A surface built largely from loops poses a mixed chemical problem: exposed backbone groups and acidic side chains need polar partners, while the nonpolar residues among them favor burial. The site considered here, on a bacterial DUF2442 domain-containing protein, is such a surface, and its partner is a 71-residue minibinder. All structures are modeled, and all effects on binding are computed estimates that have not been tested experimentally.

Target sequence: MELIPKVVQAVAGQNYSVYVYFHDGTVRLLDASPLVQKGGVFAPLQDADFFRDRLTVLNDTVAWDVDGNRDPCTCIDLDPCQLYEACPIVEDPLREAI

Starting binder sequence: GSLRERVLEYYKERFKREEKLYIEFKNFIKGLDEEEFEEVIEELIKLFNEGYGLSAALKEIYKRYKKRFNQ

Backbone model:
Amino acid sequence: MELIPKVVQAVAGQNYSVYVYFHDGTVRLLDASPLVQKGGVFAPLQDADFFRDRLTVLNDTVAWDVDGNRDPCTCIDLDPCQLYEACPIVEDPLREAI
Amino acid sequence: GSLRERVLEYYKERFKREEKLYIEFKNFIKGLDEEEFEEVIEELIKLFNEGYGLSAALKEIYKRYKKRFNQ
């Protein structure tokens, strides 16, 4: 089975939200606050500067780059299948953002 | 496919790159008996269903099972 959705861009929104851009052209809105509330491996996300500044795409999915060296072994990443299936499609927030 | 098969295919796809994470996971599962292996896979499926990515899920699993193996 080879149909893992590919994330091409991630943009932080307000209140622990993430706009997730998929290779198929859809933009989906993640509410990461439940993950932040779990703590554990997600505890660093509670820091708003970390949440905004470390957000990136690694291995074709949403990730936070913990060490700043884009190391997939230390990142905090999310399952792209879950993101694709659970996050509602929204309008691209960057399309006419002038 | 079954959840078990989906998880195994997910790891197969992700581990094709011979990454450090793959080697660590291989060594970890080598130390598990059949019952422990099944328990780990069930927990991984739960973590993926909760949104954990591969690295995040494995970190959580190692934390839980490292305590069980330390004396």

In the starting model, the binder's loop residues Gly51 and Gly53 pair with the backbone of target Asp79 and Asp77, respectively. Between them, Tyr52 rests against target Lys38, Val41 and Phe42. The binder's fourth helix follows, with the backbone of residues 54 to 56 hydrogen bonding to target Asp77.

For Leu54Ala with Ser55Val, the prediction is a large improvement. Serine's hydrogen bonds to the backbone of target Pro72, Cys73 and Cys75 give way to valine packing against Cys75 and Asp77, while both positions keep their backbone bonds. Binder Tyr10, Arg14 and Glu18 also gain contacts with target Asp79, Pro80 and Asn59, respectively. Compact nonpolar side chains may let the binder settle more fully, although neither substitution is isolated. This mutant becomes the running best.

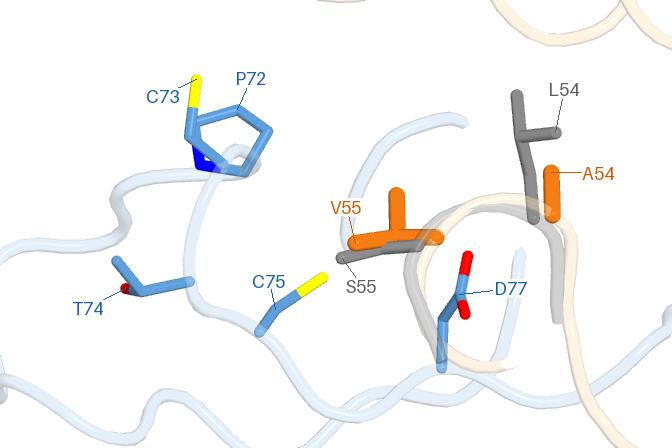
Leu54Ala and Ser55Val beside target residues 72 to 75 and Asp77, with old side chains gray, new ones orange and the target blue. Dashes in these pictures mark polar contacts in a single prediction; the description keeps to bonds found in a majority of the models.

The Arg17Glu and Lys46Glu mutant is predicted to bind far worse and is set aside. Loop residue Arg17 loses its salt bridge to target Asp60, which glutamate would plausibly repel, and binder Glu18 leaves target Asn59 and Pro72. Position 46, in the third helix, makes no lasting contact in either form.

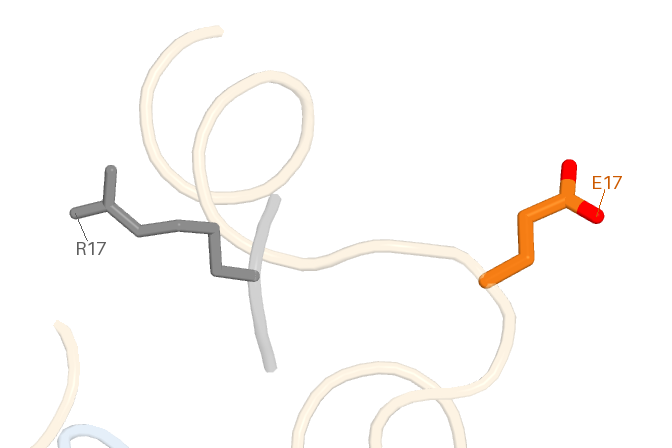
Arg17Glu, with the old binder superposed on the new pose and no target residue near enough to draw.

If Arg17Glu, Glu18Ala and Asn49Lys are tested together, they are expected to fall behind the running best. The salt bridge again disappears, and Ala18 touches target Pro72 but loses the hydrogen bond to Asn59. A new backbone bond from binder Lys49 to target Gln82 apparently does not compensate.

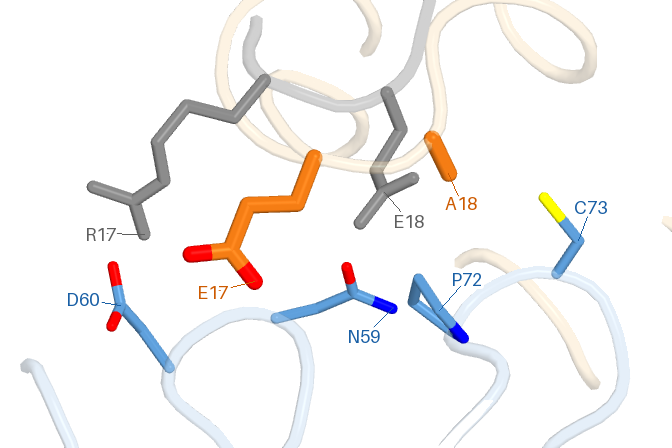
Arg17Glu and Glu18Ala with target Asn59, Asp60, Pro72 and Cys73.

When only Arg17Glu and Asn49Lys are introduced, the modeled complex is far weaker. Glu17 finds no steady partner, Lys49 merely grazes target Gln82, and binder Glu18 releases target Asn59. Retaining Glu18 therefore offers no rescue, perhaps because adjacent glutamates sit poorly near target Asp60 in this pose.

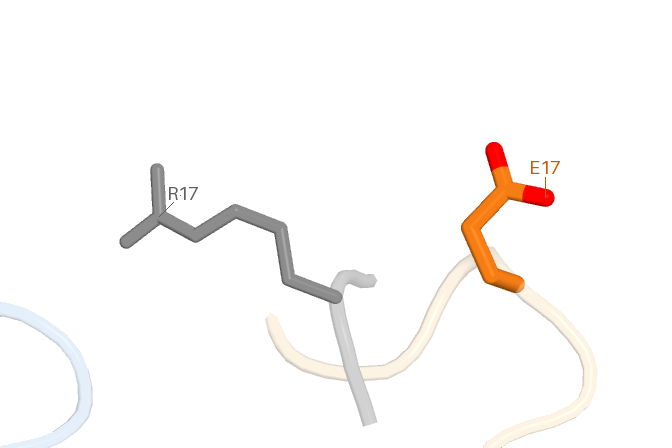
Arg17Glu, with the old binder overlaid on the new pose and no target residue within drawing distance.

For Arg17Glu, Asn49Lys and Ala57Leu, the computed result is an improvement, and all three pass into the running best. Only Leu57 distinguishes this mutant from the preceding one, yet this fourth-helix residue has no steady target contact. Its effect is presumably indirect, perhaps through packing within the binder. Although the Arg17 salt bridge is lost, the Lys49 backbone bonds to target Gln82, and binder Tyr10, Glu18 and Phe48 gain packing against target Cys81, Cys73 and Asp79, respectively.

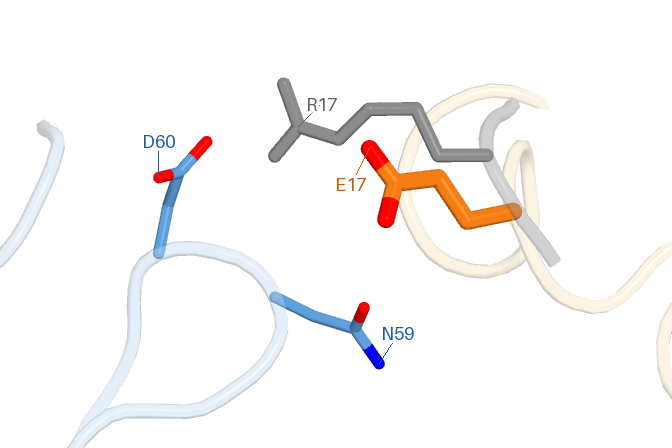
Arg17Glu with target Asn59 and Asp60.

The Val55Tyr and Lys59Ile mutant is predicted to bind worse. Tyrosine reaches target Asn59 and Pro72, but binder Glu18 loses its own bond to that asparagine. Further along the fourth helix, isoleucine meets target Val41 but cannot reproduce lysine's bonds to the backbone of target Thr74 and Cys75. The new contacts seem not to repay those displaced.

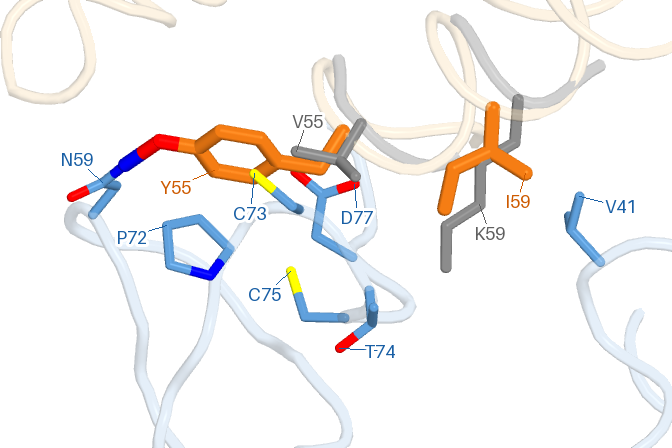
Val55Tyr and Lys59Ile with target Val41, Asn59, residues 72 to 75 and Asp77.

If Gly53Tyr and Lys59Gln are tested, the mutant is expected to trail the running best by a wide margin. No reliable pose emerges, so new contacts cannot be assigned. Gly53 normally lies backbone to backbone with target Asp77, where a ring may not fit, though losing lysine could also contribute.

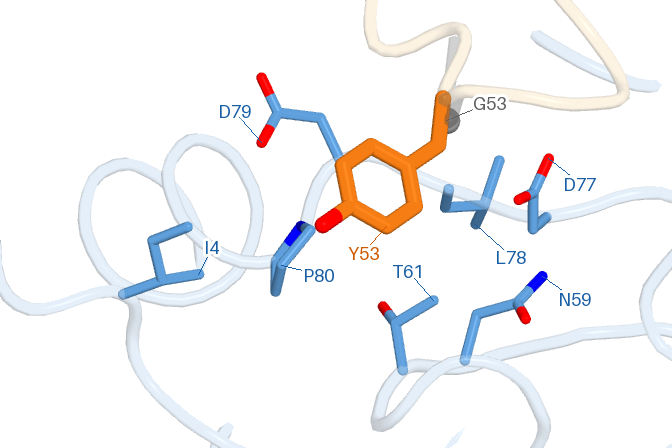
Gly53Tyr with target Ile4, Asn59, Thr61 and residues 77 to 80.

When Arg14Lys and Gly53Pro are introduced, the predicted complex is far weaker and its geometry uncertain. Arg14, in the first helix, ordinarily contacts target Ile4 and Pro80 and bonds to the Asn59 backbone. Lysine may not span these partners, while proline lacks an amide hydrogen and could distort the loop facing target Asp77.

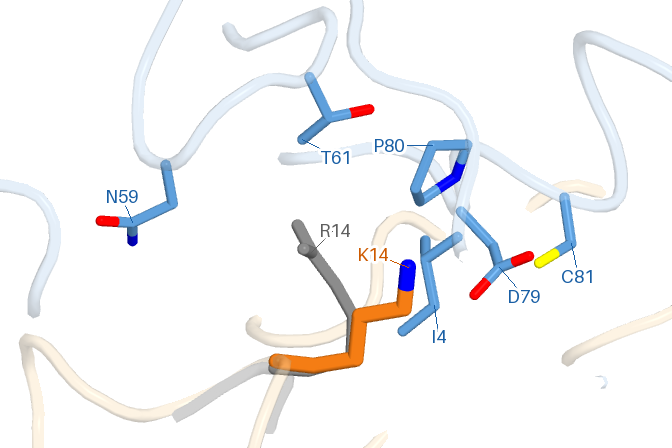
Arg14Lys superposed on the earlier pose, with target Ile4, Asn59, Thr61 and residues 79 to 81.

For Tyr10Lys, Glu18Asn and Gly51Lys, the prediction is a large setback. The original residues hydrogen bond to target Asp79 (Tyr10 and Gly51) and Asn59 (Glu18), and the tyrosine also covers target Ile4 and Cys81. The mutant cannot be placed with confidence, and the loss cannot be apportioned among its substitutions.

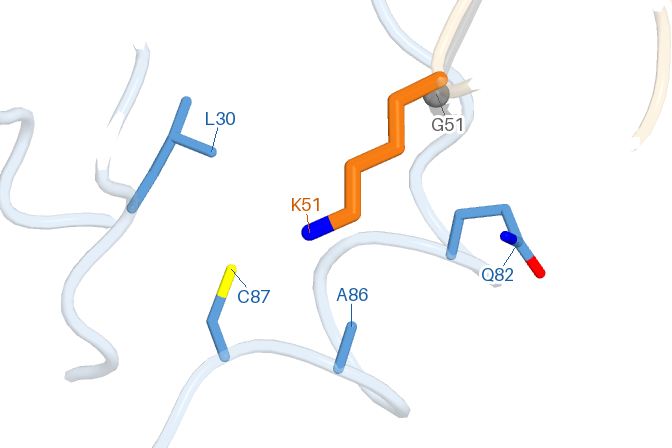
Gly51Lys with target Leu30, Gln82, Ala86 and Cys87.

The Arg14Tyr and Lys59Leu mutant is predicted to bind far worse, again without a dependable pose. Both original side chains are long, cationic donors to the target backbone, at Asn59 and at Thr74 and Cys75. Replacing them may remove both anchoring bonds and attraction to an acidic surface.

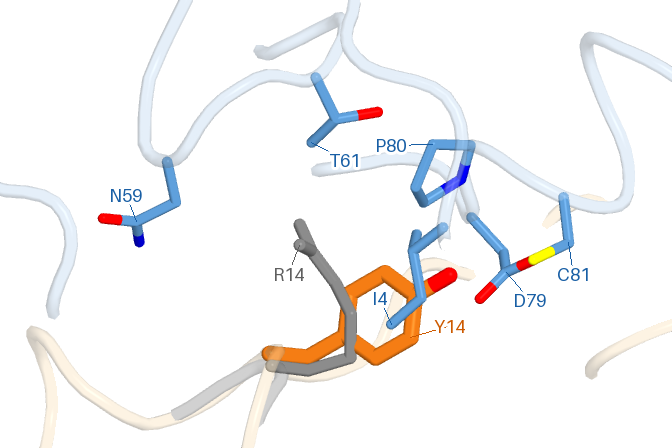
Arg14Tyr superposed on the earlier pose, with target Ile4, Asn59, Thr61 and residues 79 to 81.

If Lys49Glu and Ala56Phe are tested, they are expected to finish far behind the running best. Phenylalanine reaches the nonpolar patch of target Val41, Phe42 and Ile76, but binder positions 49, 52 and 59 lose interactions with target Gln82, Lys38 and Thr74, respectively. The rigid ring may displace its neighbors, or the added negative charge may be unfavorable.

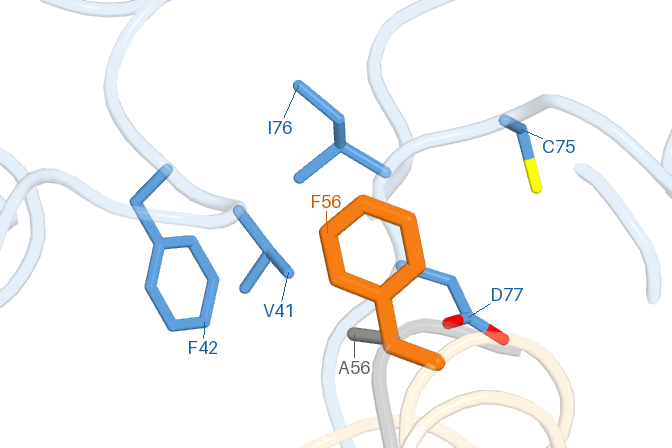
Ala56Phe with target Val41, Phe42, Cys75, Ile76 and Asp77.

When Leu21Met and Lys59Val are introduced, predicted binding is essentially unchanged, and neither is retained. Methionine preserves the second helix's contact with target Cys73. Valine exchanges lysine's hydrogen bonds for packing against target Val41, which binder Glu60 also meets, suggesting that those bonds are replaceable.

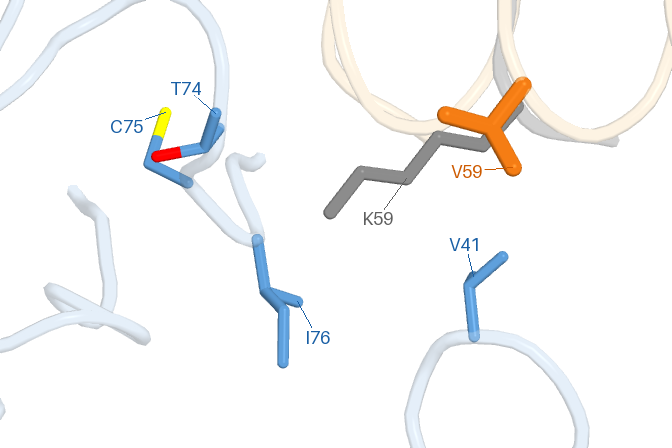
Lys59Val with target Val41, Thr74, Cys75 and Ile76.

For Gly51Val with Val55Leu, the computed result is a large setback, with no trustworthy pose. A branched residue at 51 may disturb backbone pairing with target Asp79, and leucine may fit less well than valine against target Cys75 and Asp77.

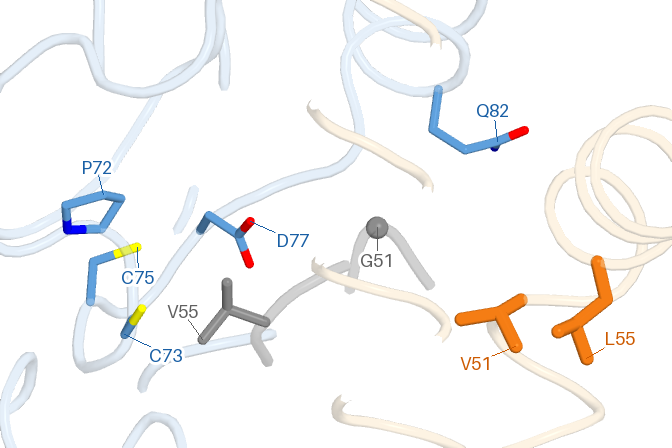
Gly51Val and Val55Leu superposed on the earlier pose, with target Pro72, Cys73, Cys75, Asp77 and Gln82.

The Glu18Arg, Leu21Arg and Ala56Gly mutant is predicted to bind far worse. Arg21 adds a bond to the backbone of target Cys73, but Arg18 keeps none of glutamate's contacts, and binder Lys59 releases target Thr74. Gly56 retains its backbone bond to target Asp77, although glycine may destabilize the helix.

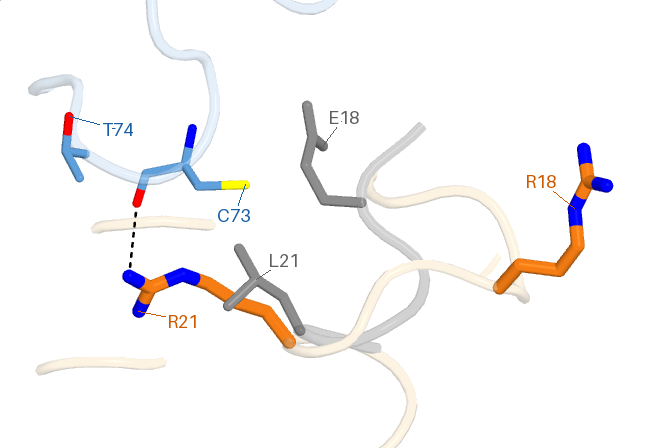
Glu18Arg and Leu21Arg beside target Cys73 and Thr74, with the old binder superposed on the new pose.

If Glu18Ala and Ala56Met are tested, they are expected to come out level with the running best, which stays in place. Methionine contacts target Val41, Phe42, Ile76 and Asp77, while hydrogen bonds from binder positions 18 and 59 are lost. Added burial may roughly offset these polar losses.

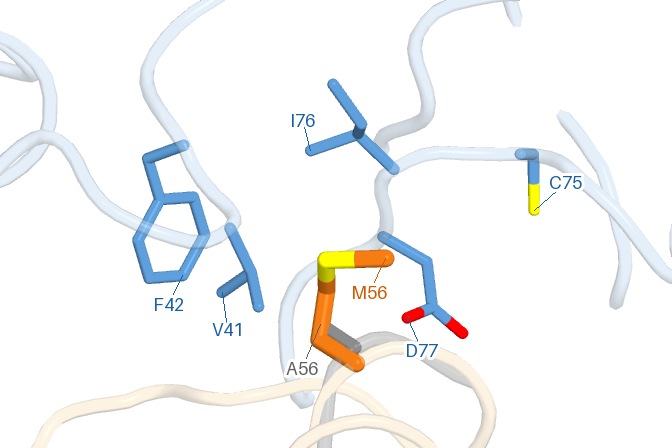
Ala56Met with target Val41, Phe42, Cys75, Ile76 and Asp77.

When Tyr10Trp and Ala54Met are introduced, the modeled complex is weaker. Tryptophan, larger and without a hydroxyl, holds none of tyrosine's contacts, and binder Arg14 leaves target Asn59 and Pro80. Met54 keeps its backbone bond to target Asp77. Bulk at either position could be shifting the first helix.

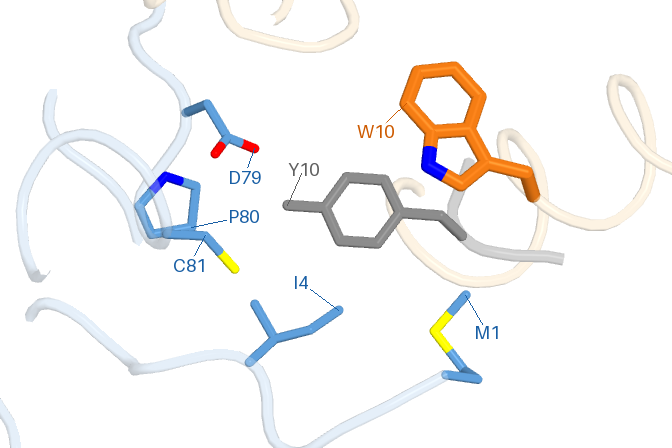
Tyr10Trp with target Met1, Ile4, Asp79, Pro80 and Cys81.

The best design overall carries Arg17Glu, Asn49Lys, Leu54Ala, Ser55Val and Ala57Leu. Its interface is modeled with confidence, and it is predicted to bind far better than the starting design.

Final binder sequence: GSLRERVLEYYKERFKEEEKLYIEFKNFIKGLDEEEFEEVIEELIKLFKEGYGAVALLKEIYKRYKKRFNQ

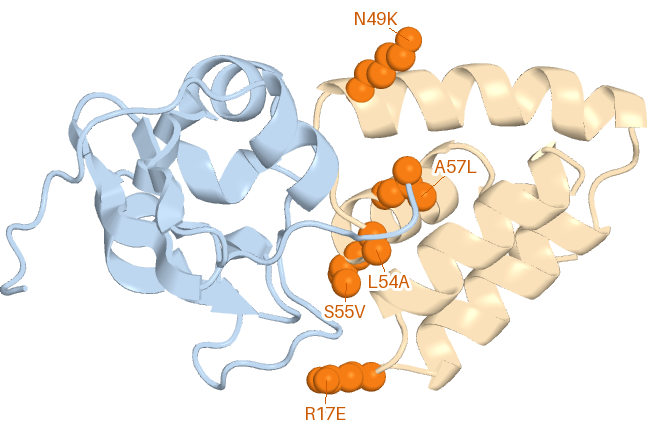
The final complex, with the target pale blue, the binder pale orange and side chains that differ from the start as orange spheres.

The predictions favor a binder whose residues 51 to 56 present their backbone to target Asp77 and Asp79, with glycine at 51 and 53, tyrosine between them, and compact alanine and valine at 54 and 55. Leucine at 57 appears to support this arrangement indirectly. A second contact region relies on binder Tyr10 and Arg14, which combine hydrogen bonding with packing around target Ile4, Pro80 and Cys81.

There is some latitude at binder positions 18, 21, 56 and 59, where Ala18 with Met56, or Met21 with Val59, is tolerated. Glu17 accompanies the best design without evidence that it helps. Although the evidence comes from combined substitutions, the predictions argue against replacing either loop glycine, Tyr10 or Arg14, and against aromatic bulk at 55 or 56, where new contacts come at the expense of existing ones.